# A nanobody against ribosomal protein L19 from Chlorophyta

The binder covers a surface made of the target's N-terminal helix, the loop that follows it, and a loop and strand near the C-terminus. The target is ribosomal protein L19 from Chlorophyta, possibly one domain of it. All structures and binding effects described here are inferred by computation, and none has been observed experimentally.

Target sequence: MSLALLVKDIEDRQLKEGLPEVKVGDTVKLNVFFPGAKDKTSKSKKRTQAYTGTIVAKRGAGVNTTITVRRVSRGVGVERIFPLHSPELESITLV

Starting nanobody: DVQLVESGGGLVQAGGSLRVSCAASGRTSSINIMGWFRQAPGKEREFVAAILWRSGGTYYADSVKGRFTISRDSAKNTVYLQMNSLKPEDTAVYYCAAIRLTYHPGRRGVDAEVYWGQGTQVTVSS

Modelled complex:
Amino acid sequence: MSLALLVKDIEDRQLKEGLPEVKVGDTVKLNVFFPGAKDKTSKSKKRTQAYTGTIVAKRGAGVNTTITVRRVSRGVGVERIFPLHSPELESITLV
Amino acid sequence: DVQLVESGGGLVQAGGSLRVSCAASGRTSSINIMGWFRQAPGKEREFVAAILWRSGGTYYADSVKGRFTISRDSAKNTVYLQMNSLKPEDTAVYYCAAIRLTYHPGRRGVDAEVYWGQGTQVTVSS
């Protein structure tokens, strides 16, 4: 079994078990697509904004799972709720 | 940004046991999987065992199932491979791997970034 096959097997298993493996207290980096791609879908796929913060809540199950991610920006605390499996979320990585 | 140090390799007679260890340091909070690969002379590096860091789920190559056990000590950021009933065919350099995964919901896939240790030699004499 190669590394690529191992990763694919884990990918298949994680899709079954509700990816990604995150919990309250984790720091995560989210890349989120900019809204408003009218007729130029390829442009929206290339434009993302990073949102890095700490998960303070995880709610729901399966495809409906959401996380609330808190960050401090220039001295102001903000929280944002992300549907974990939304196509508007380009990527999520533990930090 | 992750450093891996293997230890515990050596010479052992066939039928014997050996435990190898891998300690991770650096930015370890982002690592999703730790595991072991091995490379015998003249062969490609092959998968041996892996453990999902958070859940404890384990994976084994068919050639080692029932003989090898992967485990972890989360407090020490250390993964272990207990190798029992060793055969001459298990002779190889054993490499520790740490794997960071990035999940992409839109395409429902993952990308992997892999960090490797320098390896520890295991030699099984007949």

Residues are numbered sequentially along each chain, without an antibody numbering scheme. Each step changes the nanobody and is compared with the parent, the best design so far.

## The helix face and its surroundings

Step 1 makes I33R in CDR1, where Ile33 rests against the target's Ile10. The change is predicted to diminish binding. The variant has no reliable placement on the target; a long, charged side chain probably suits this hydrophobic spot poorly.

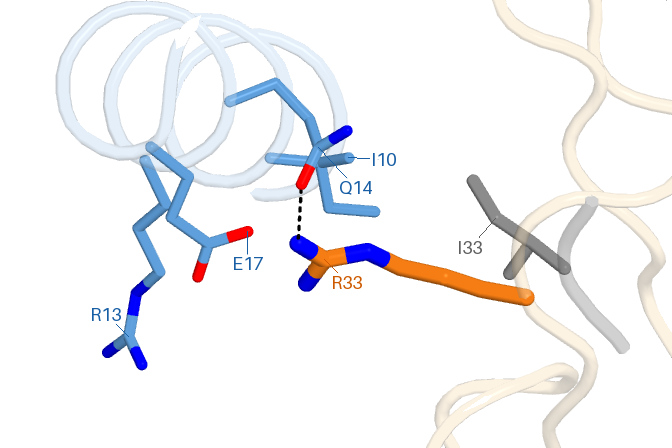
I33R beside target Ile10, Arg13, Gln14 and Glu17, with the old side chain gray, the new one orange and target residues blue. Dashes in these pictures mark polar contacts in a single prediction; the text counts only contacts that most of the models share.

Step 2 combines Y59F, R108L and V110K. In CDR2, Tyr59 lies against target Leu6, Ile10 and Arg13. In CDR3, Arg108 grazes target Glu11, while Val110 packs against it and hydrogen-bonds to it through the backbone. The modelled interaction gets weaker. No dependable complex emerges, and the three effects cannot be separated.

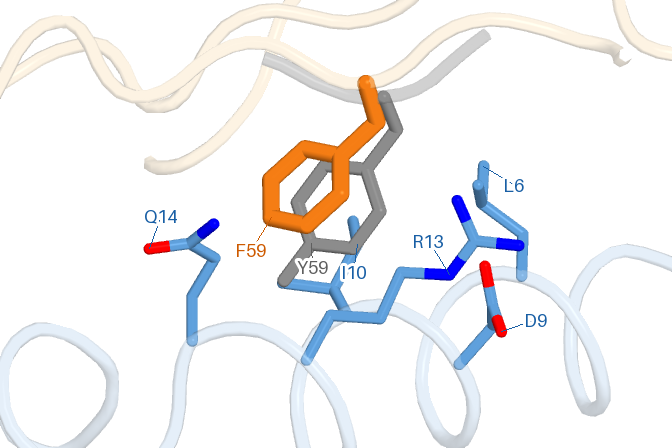
Y59F with target Leu6, Asp9, Ile10, Arg13 and Gln14.

Step 3 tries L52V, at a CDR2 leucine with no consistent target contact. It is predicted to be tolerated, with binding about the same. Valine only brushes target Gln14, so little seems gained or lost. The starting design remains the parent.

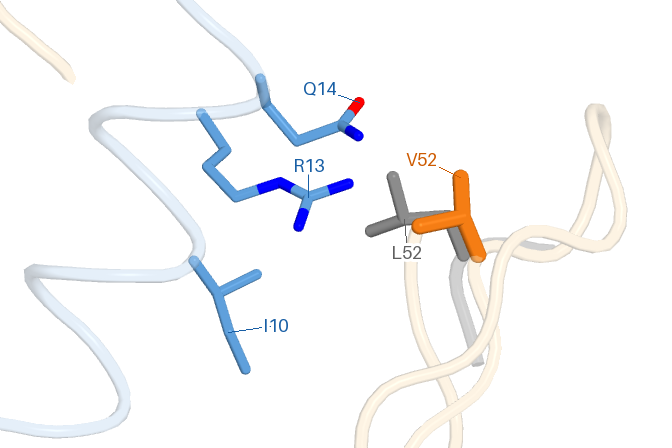
L52V with target Ile10, Arg13 and Gln14.

Step 4 brings together N32H, I99A and T102F. Asn32 lightly touches target Leu94, Ile99 skims target Leu3 and Leu6, and Thr102 hydrogen-bonds to target Thr93. The set is predicted to be damaging. The binding arrangement becomes uncertain, perhaps partly because phenylalanine cannot make threonine's hydrogen bond.

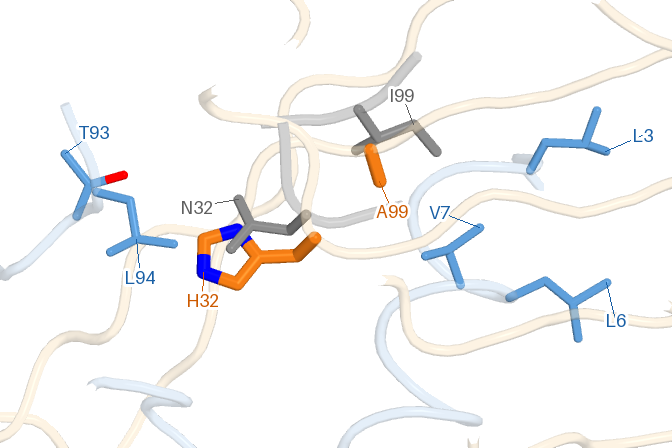
N32H and I99A with target Leu3, Leu6, Val7, Thr93 and Leu94.

## CDR3 between the target's loops

Step 5 makes Y103F. Tyr103 sits among target Leu19, Pro20, His85 and Ile92, with a hydrogen bond to His85 and a backbone-to-backbone bond with Ile92. The change is predicted to boost binding greatly. Phe103 keeps the Leu19 and Pro20 packing and the backbone bond, but loses the His85 contacts and the Ile92 packing. This largely nonpolar site may favor a ring with no hydroxyl to bury. The variant becomes the parent.

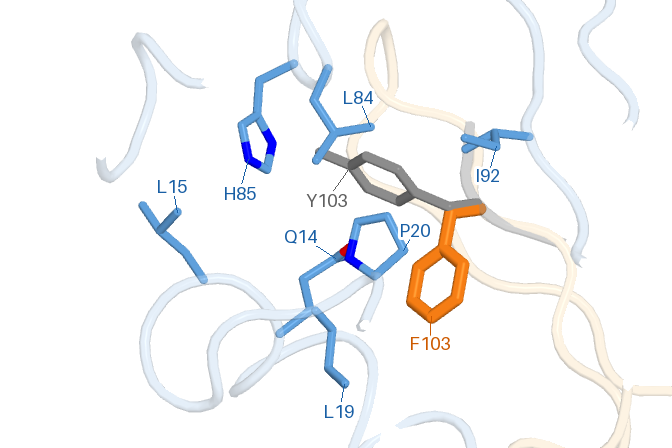
Y103F with target Gln14, Leu15, Leu19, Pro20, Leu84, His85 and Ile92.

Step 6 pairs F103W with G109S. Phe103 has the contacts just described, and Gly109 sits at the fringe of target Glu11 and Gln14. The modelled interaction weakens. Tryptophan keeps the backbone bond and packs against target Pro20 and Ile92, but leaves Leu19, while serine just reaches Glu11. The larger ring may fit less well, though serine could also contribute.

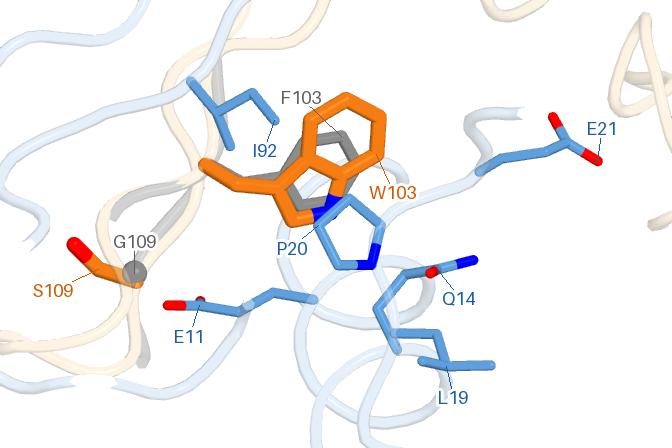
F103W and G109S with target Glu11, Gln14, Leu19, Pro20, Glu21 and Ile92.

Step 7 tests G106L, where glycine makes only glancing contact with target Ser86, Pro87 and Leu89. It is predicted to be severely damaging. Leucine packs against target Pro87, and binder Pro105 gains contact with target Leu84. These added contacts do not explain the loss.

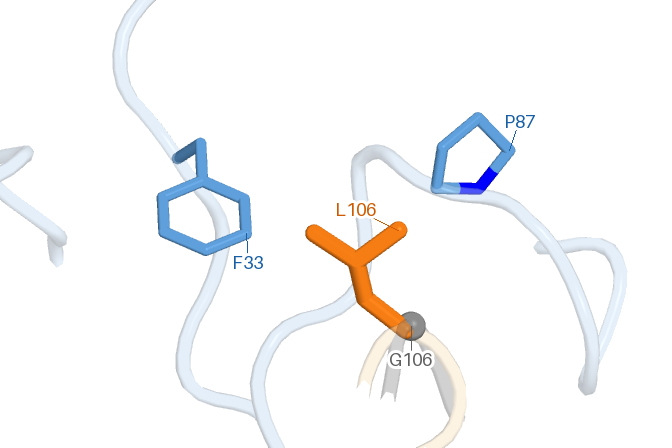
G106L with target Phe33 and Pro87.

## The rim of the interface

Step 8 combines S29A, I33E and S55T. Ser29 grazes target Leu94 and Val95, Ile33 covers target Ile10, and Ser55 hydrogen-bonds to target Glu21 through both backbone and side chain. Together they are predicted to diminish binding. The nanobody shifts, and Glu33 forms a salt bridge with target Arg13 and a hydrogen bond to Gln14. Ala29 stays marginal, Thr55 has no lasting contact, and framework Phe47 leaves target Met1. The new polar bonds apparently fail to repay these losses.

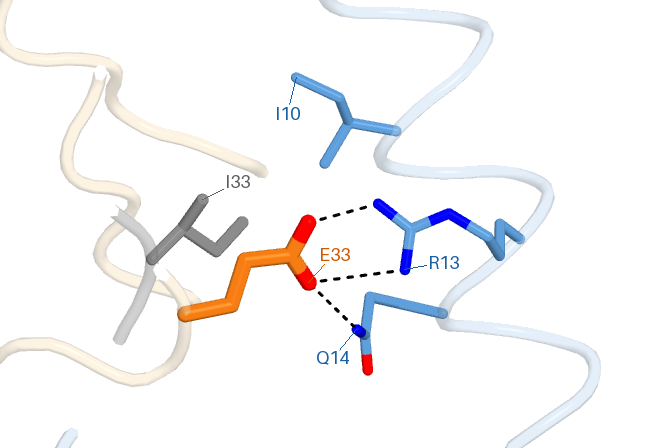
I33E with target Ile10, Arg13 and Gln14.

Step 9 makes R54K, Y59F and G106L. Arg54 forms a salt bridge with target Asp26, bonds to the Glu21 backbone, and packs against Glu21 and Lys23, close to the latter's like charge. Tyr59 covers target Leu6, Asp9, Ile10 and Arg13, and Gly106 skims the target loop around Pro87. The modelled interaction gets stronger, and all three changes pass into the new parent.

Lys54 keeps the salt bridge and packing, and its backbone bonds to target Glu21. The close approach of like charges disappears, which may help. Phe59 retains tyrosine's contacts, and Leu106 reaches target Phe33 and Pro87. No single change can take the credit, and since G106L alone was predicted to be damaging, its effect may depend on its companions.

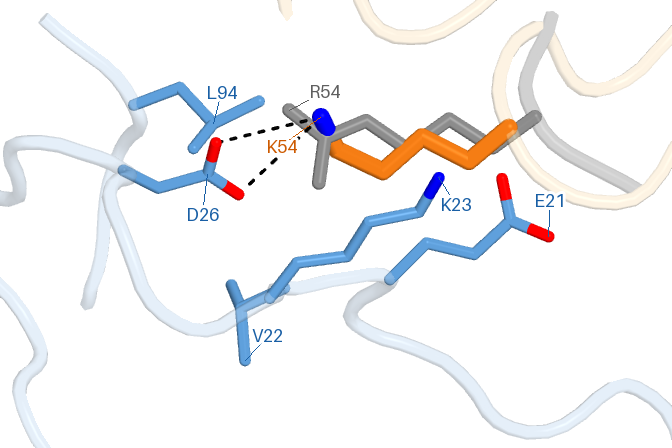
R54K with target Glu21, Val22, Lys23, Asp26 and Leu94.

Step 10 pairs R100N with E113I in CDR3. Arg100 leans on target Thr93, while Glu113 has no regular partner on the target. The pair is predicted to be advantageous, and both changes are carried forward. Asn100 hydrogen-bonds to the backbone of target Leu94, and binder Ser29 bonds to that of target Val95. A short polar side chain plausibly suits the exposed strand edge. Ile113 makes no steady contact, but an indirect contribution cannot be excluded.

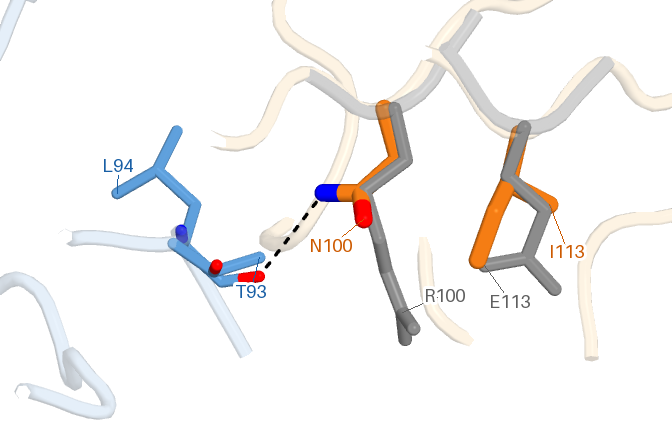
R100N and E113I with target Thr93 and Leu94.

## The centre of CDR3

Step 11 tries F103L. In this parent, Phe103 touches target Gln14, Leu19 and Pro20 and keeps its backbone bond with Ile92. The change is predicted to diminish binding sharply. Leucine preserves all of these but the Gln14 contact. Elsewhere, binder Leu52 loses target Leu19 and Glu21, and binder Leu101 loses target Ile10. The flat ring probably fills the site in a way that also supports its neighbours.

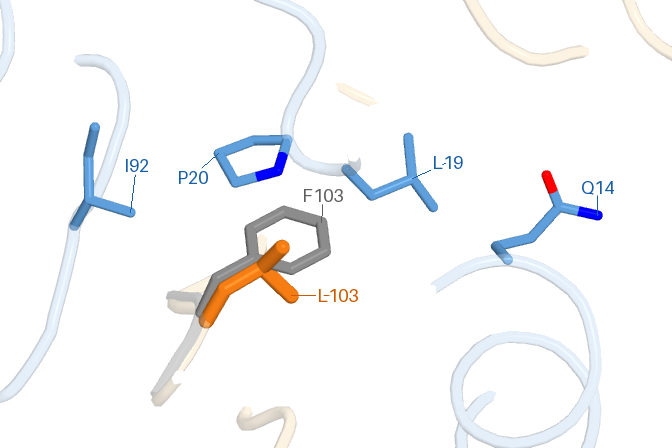
F103L with target Gln14, Leu19, Pro20 and Ile92.

Step 12 combines T102H and R108L. Thr102 bonds to target Thr93, and the backbone of Arg108 now bonds to target Gln14. The modelled interaction becomes much weaker. With no trustworthy placement for the variant, either change or both could be responsible.

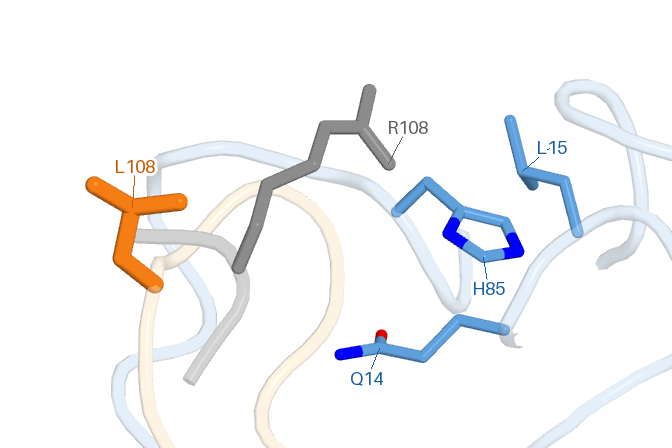
R108L, laid onto the parent's pose, with target Gln14, Leu15 and His85.

Step 13 makes F59Y, L101K and L106F. Phe59 lies on target Asp9, Ile10 and Arg13, Leu101 on Ile10, and Leu106 on Pro87. The combination is predicted to be highly damaging. Tyr59 loses Asp9, Phe106 stays on Pro87, and Lys101 trades Ile10 for a hydrogen bond to target Gln14. Binder Leu52 and Lys54 also lose contacts around target Glu21. Uncovering part of Ile10 is one plausible cost.

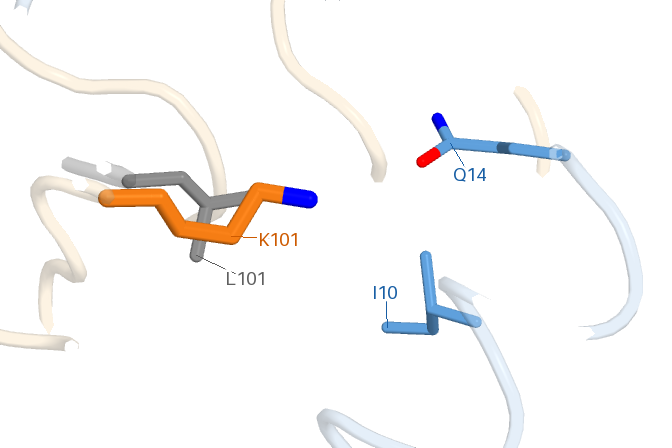
L101K with target Ile10 and Gln14.

## Along the helix and the following loop

Step 14 pairs W53L with A112V. Trp53 only brushes target Glu21, and Ala112 only brushes target Val7. Binding is predicted to diminish greatly. No convincing complex forms, which such faint contacts do not explain; these residues may help shape the binder's loops.

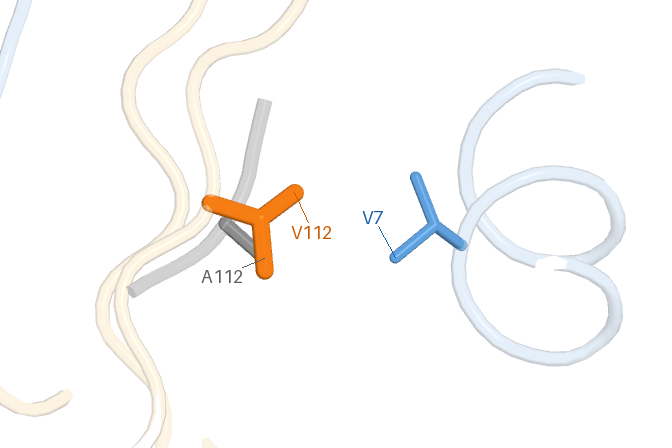
A112V, laid onto the parent's pose, with target Val7.

Step 15 combines I33Y and I99P. Ile33 packs against target Ile10, and Ile99 lightly meets target Leu3 and Leu6. The modelled interaction is far weaker. The nanobody's position is again unresolved. Tyrosine could crowd the helix, or proline could distort the base of CDR3.

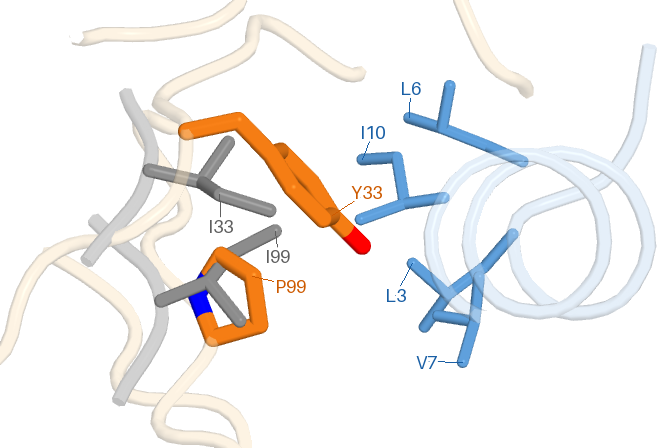
I33Y and I99P with target Leu3, Leu6, Val7 and Ile10.

Step 16 makes L52F, S55W and L101V. Leu52 now rests on target Glu17, Leu19 and Glu21, Ser55 hydrogen-bonds to Glu21, and Leu101 covers Ile10. These changes are predicted to be very damaging. Phe52 moves to target Gln14, and Trp55 packs against Glu17 and Glu21 but keeps only the backbone bond. Val101 leaves Ile10 and merely skims target Ile92 and Thr93. Added bulk in CDR2 and shorter reach in CDR3 may both spoil the fit.

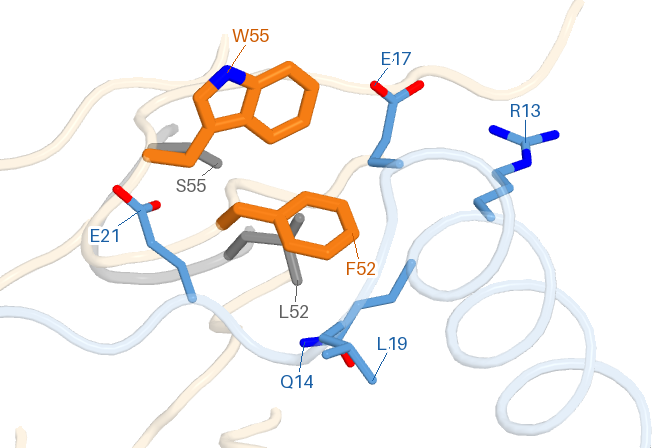
L52F and S55W with target Arg13, Gln14, Glu17, Leu19 and Glu21.

Step 17 tests L101P, replacing the same leucine on target Ile10. Alone, it is predicted to diminish binding substantially. Proline loses that packing and only grazes target Val7, Ile92 and Thr93, while binder Leu52 and Phe59 also shed contacts. Lysine, valine and proline all give up Ile10, suggesting that this position needs leucine's nonpolar reach, although proline may also strain the backbone.

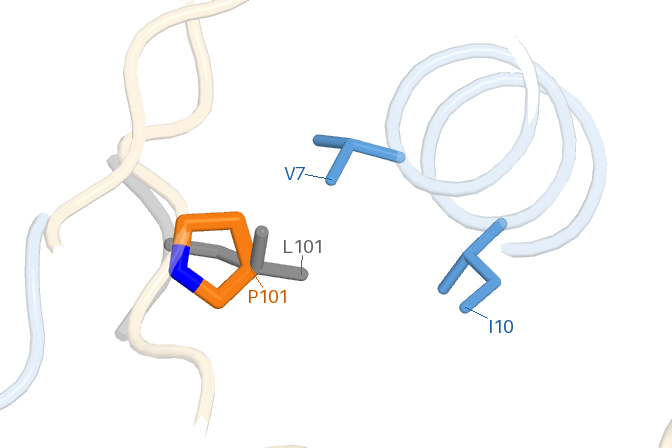
L101P with target Val7 and Ile10.

## CDR3 at the strand edge

Step 18 pairs F103L with G109F. Phe103 packs against target Gln14, Leu19 and Pro20 and bonds to the Ile92 backbone, while Gly109 borders target Glu11 and Gln14. The modelled interaction gets much weaker. No credible arrangement is found. F103L was already predicted to be costly alone, and a ring at 109 does not rescue it.

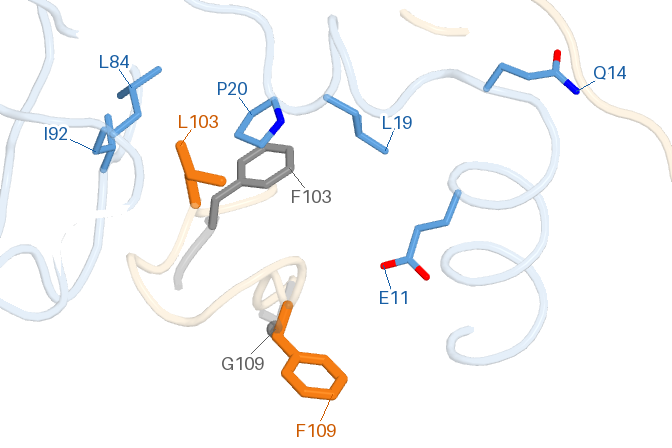
F103L and G109F with target Glu11, Gln14, Leu19, Pro20, Leu84 and Ile92.

Step 19 makes T102Y, at the threonine that hydrogen-bonds to target Thr93. It is predicted to be strongly damaging. The variant lacks a reliable placement, as did the combinations containing phenylalanine or histidine here. There may be room beside the strand only for a small side chain.

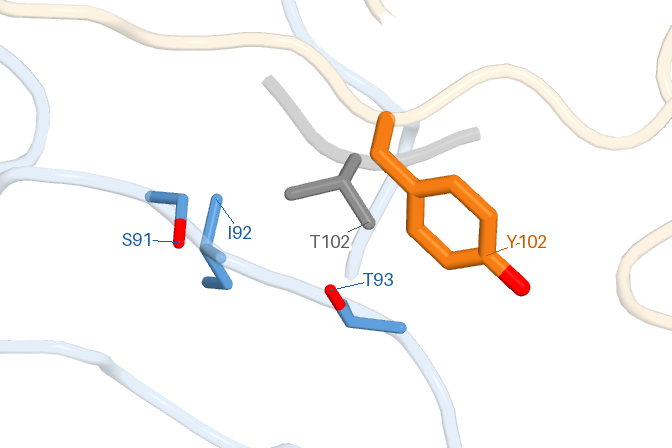
T102Y with target Ser91, Ile92 and Thr93.

## The whole interface

The best design is the parent established in step 10, carrying R54K, Y59F, R100N, Y103F, G106L and E113I. Its interface is modelled with confidence, and it is predicted to bind far better than the starting nanobody.

Final nanobody: DVQLVESGGGLVQAGGSLRVSCAASGRTSSINIMGWFRQAPGKEREFVAAILWKSGGTFYADSVKGRFTISRDSAKNTVYLQMNSLKPEDTAVYYCAAINLTFHPLRRGVDAIVYWGQGTQVTVSS

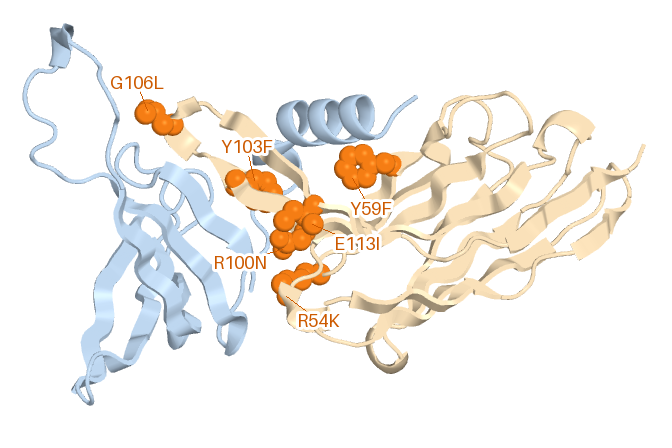
The final complex, with the target pale blue, the binder pale orange and side chains that differ from the start as orange spheres.

The predictions favor nonpolar cover for the target's helix. Binder Ile33, Phe59 and Leu101 meet target Ile10, while binder Phe37, Phe47, Ala50 and Val114 cover target Leu3 and Leu6. At binder position 103, against target Leu19 and Pro20, phenylalanine is preferred to tyrosine or leucine.

Along the target's C-terminal strand, the predictions favor hydrogen bonds: binder Asn100 to target Leu94, Thr102 to Thr93, the Phe103 backbone to Ile92, and His104 to Glu90. In CDR2, the favored design has Lys54 paired with target Asp26 and a small Ser55 bonded to target Glu21, though neither position was tested alone.

The predictions argue against charge at binder position 33, rings at 102, and replacements at 101 that abandon target Ile10. They support Leu106 only alongside the changes it arrived with, so an added contact is not enough reason to expect tighter binding.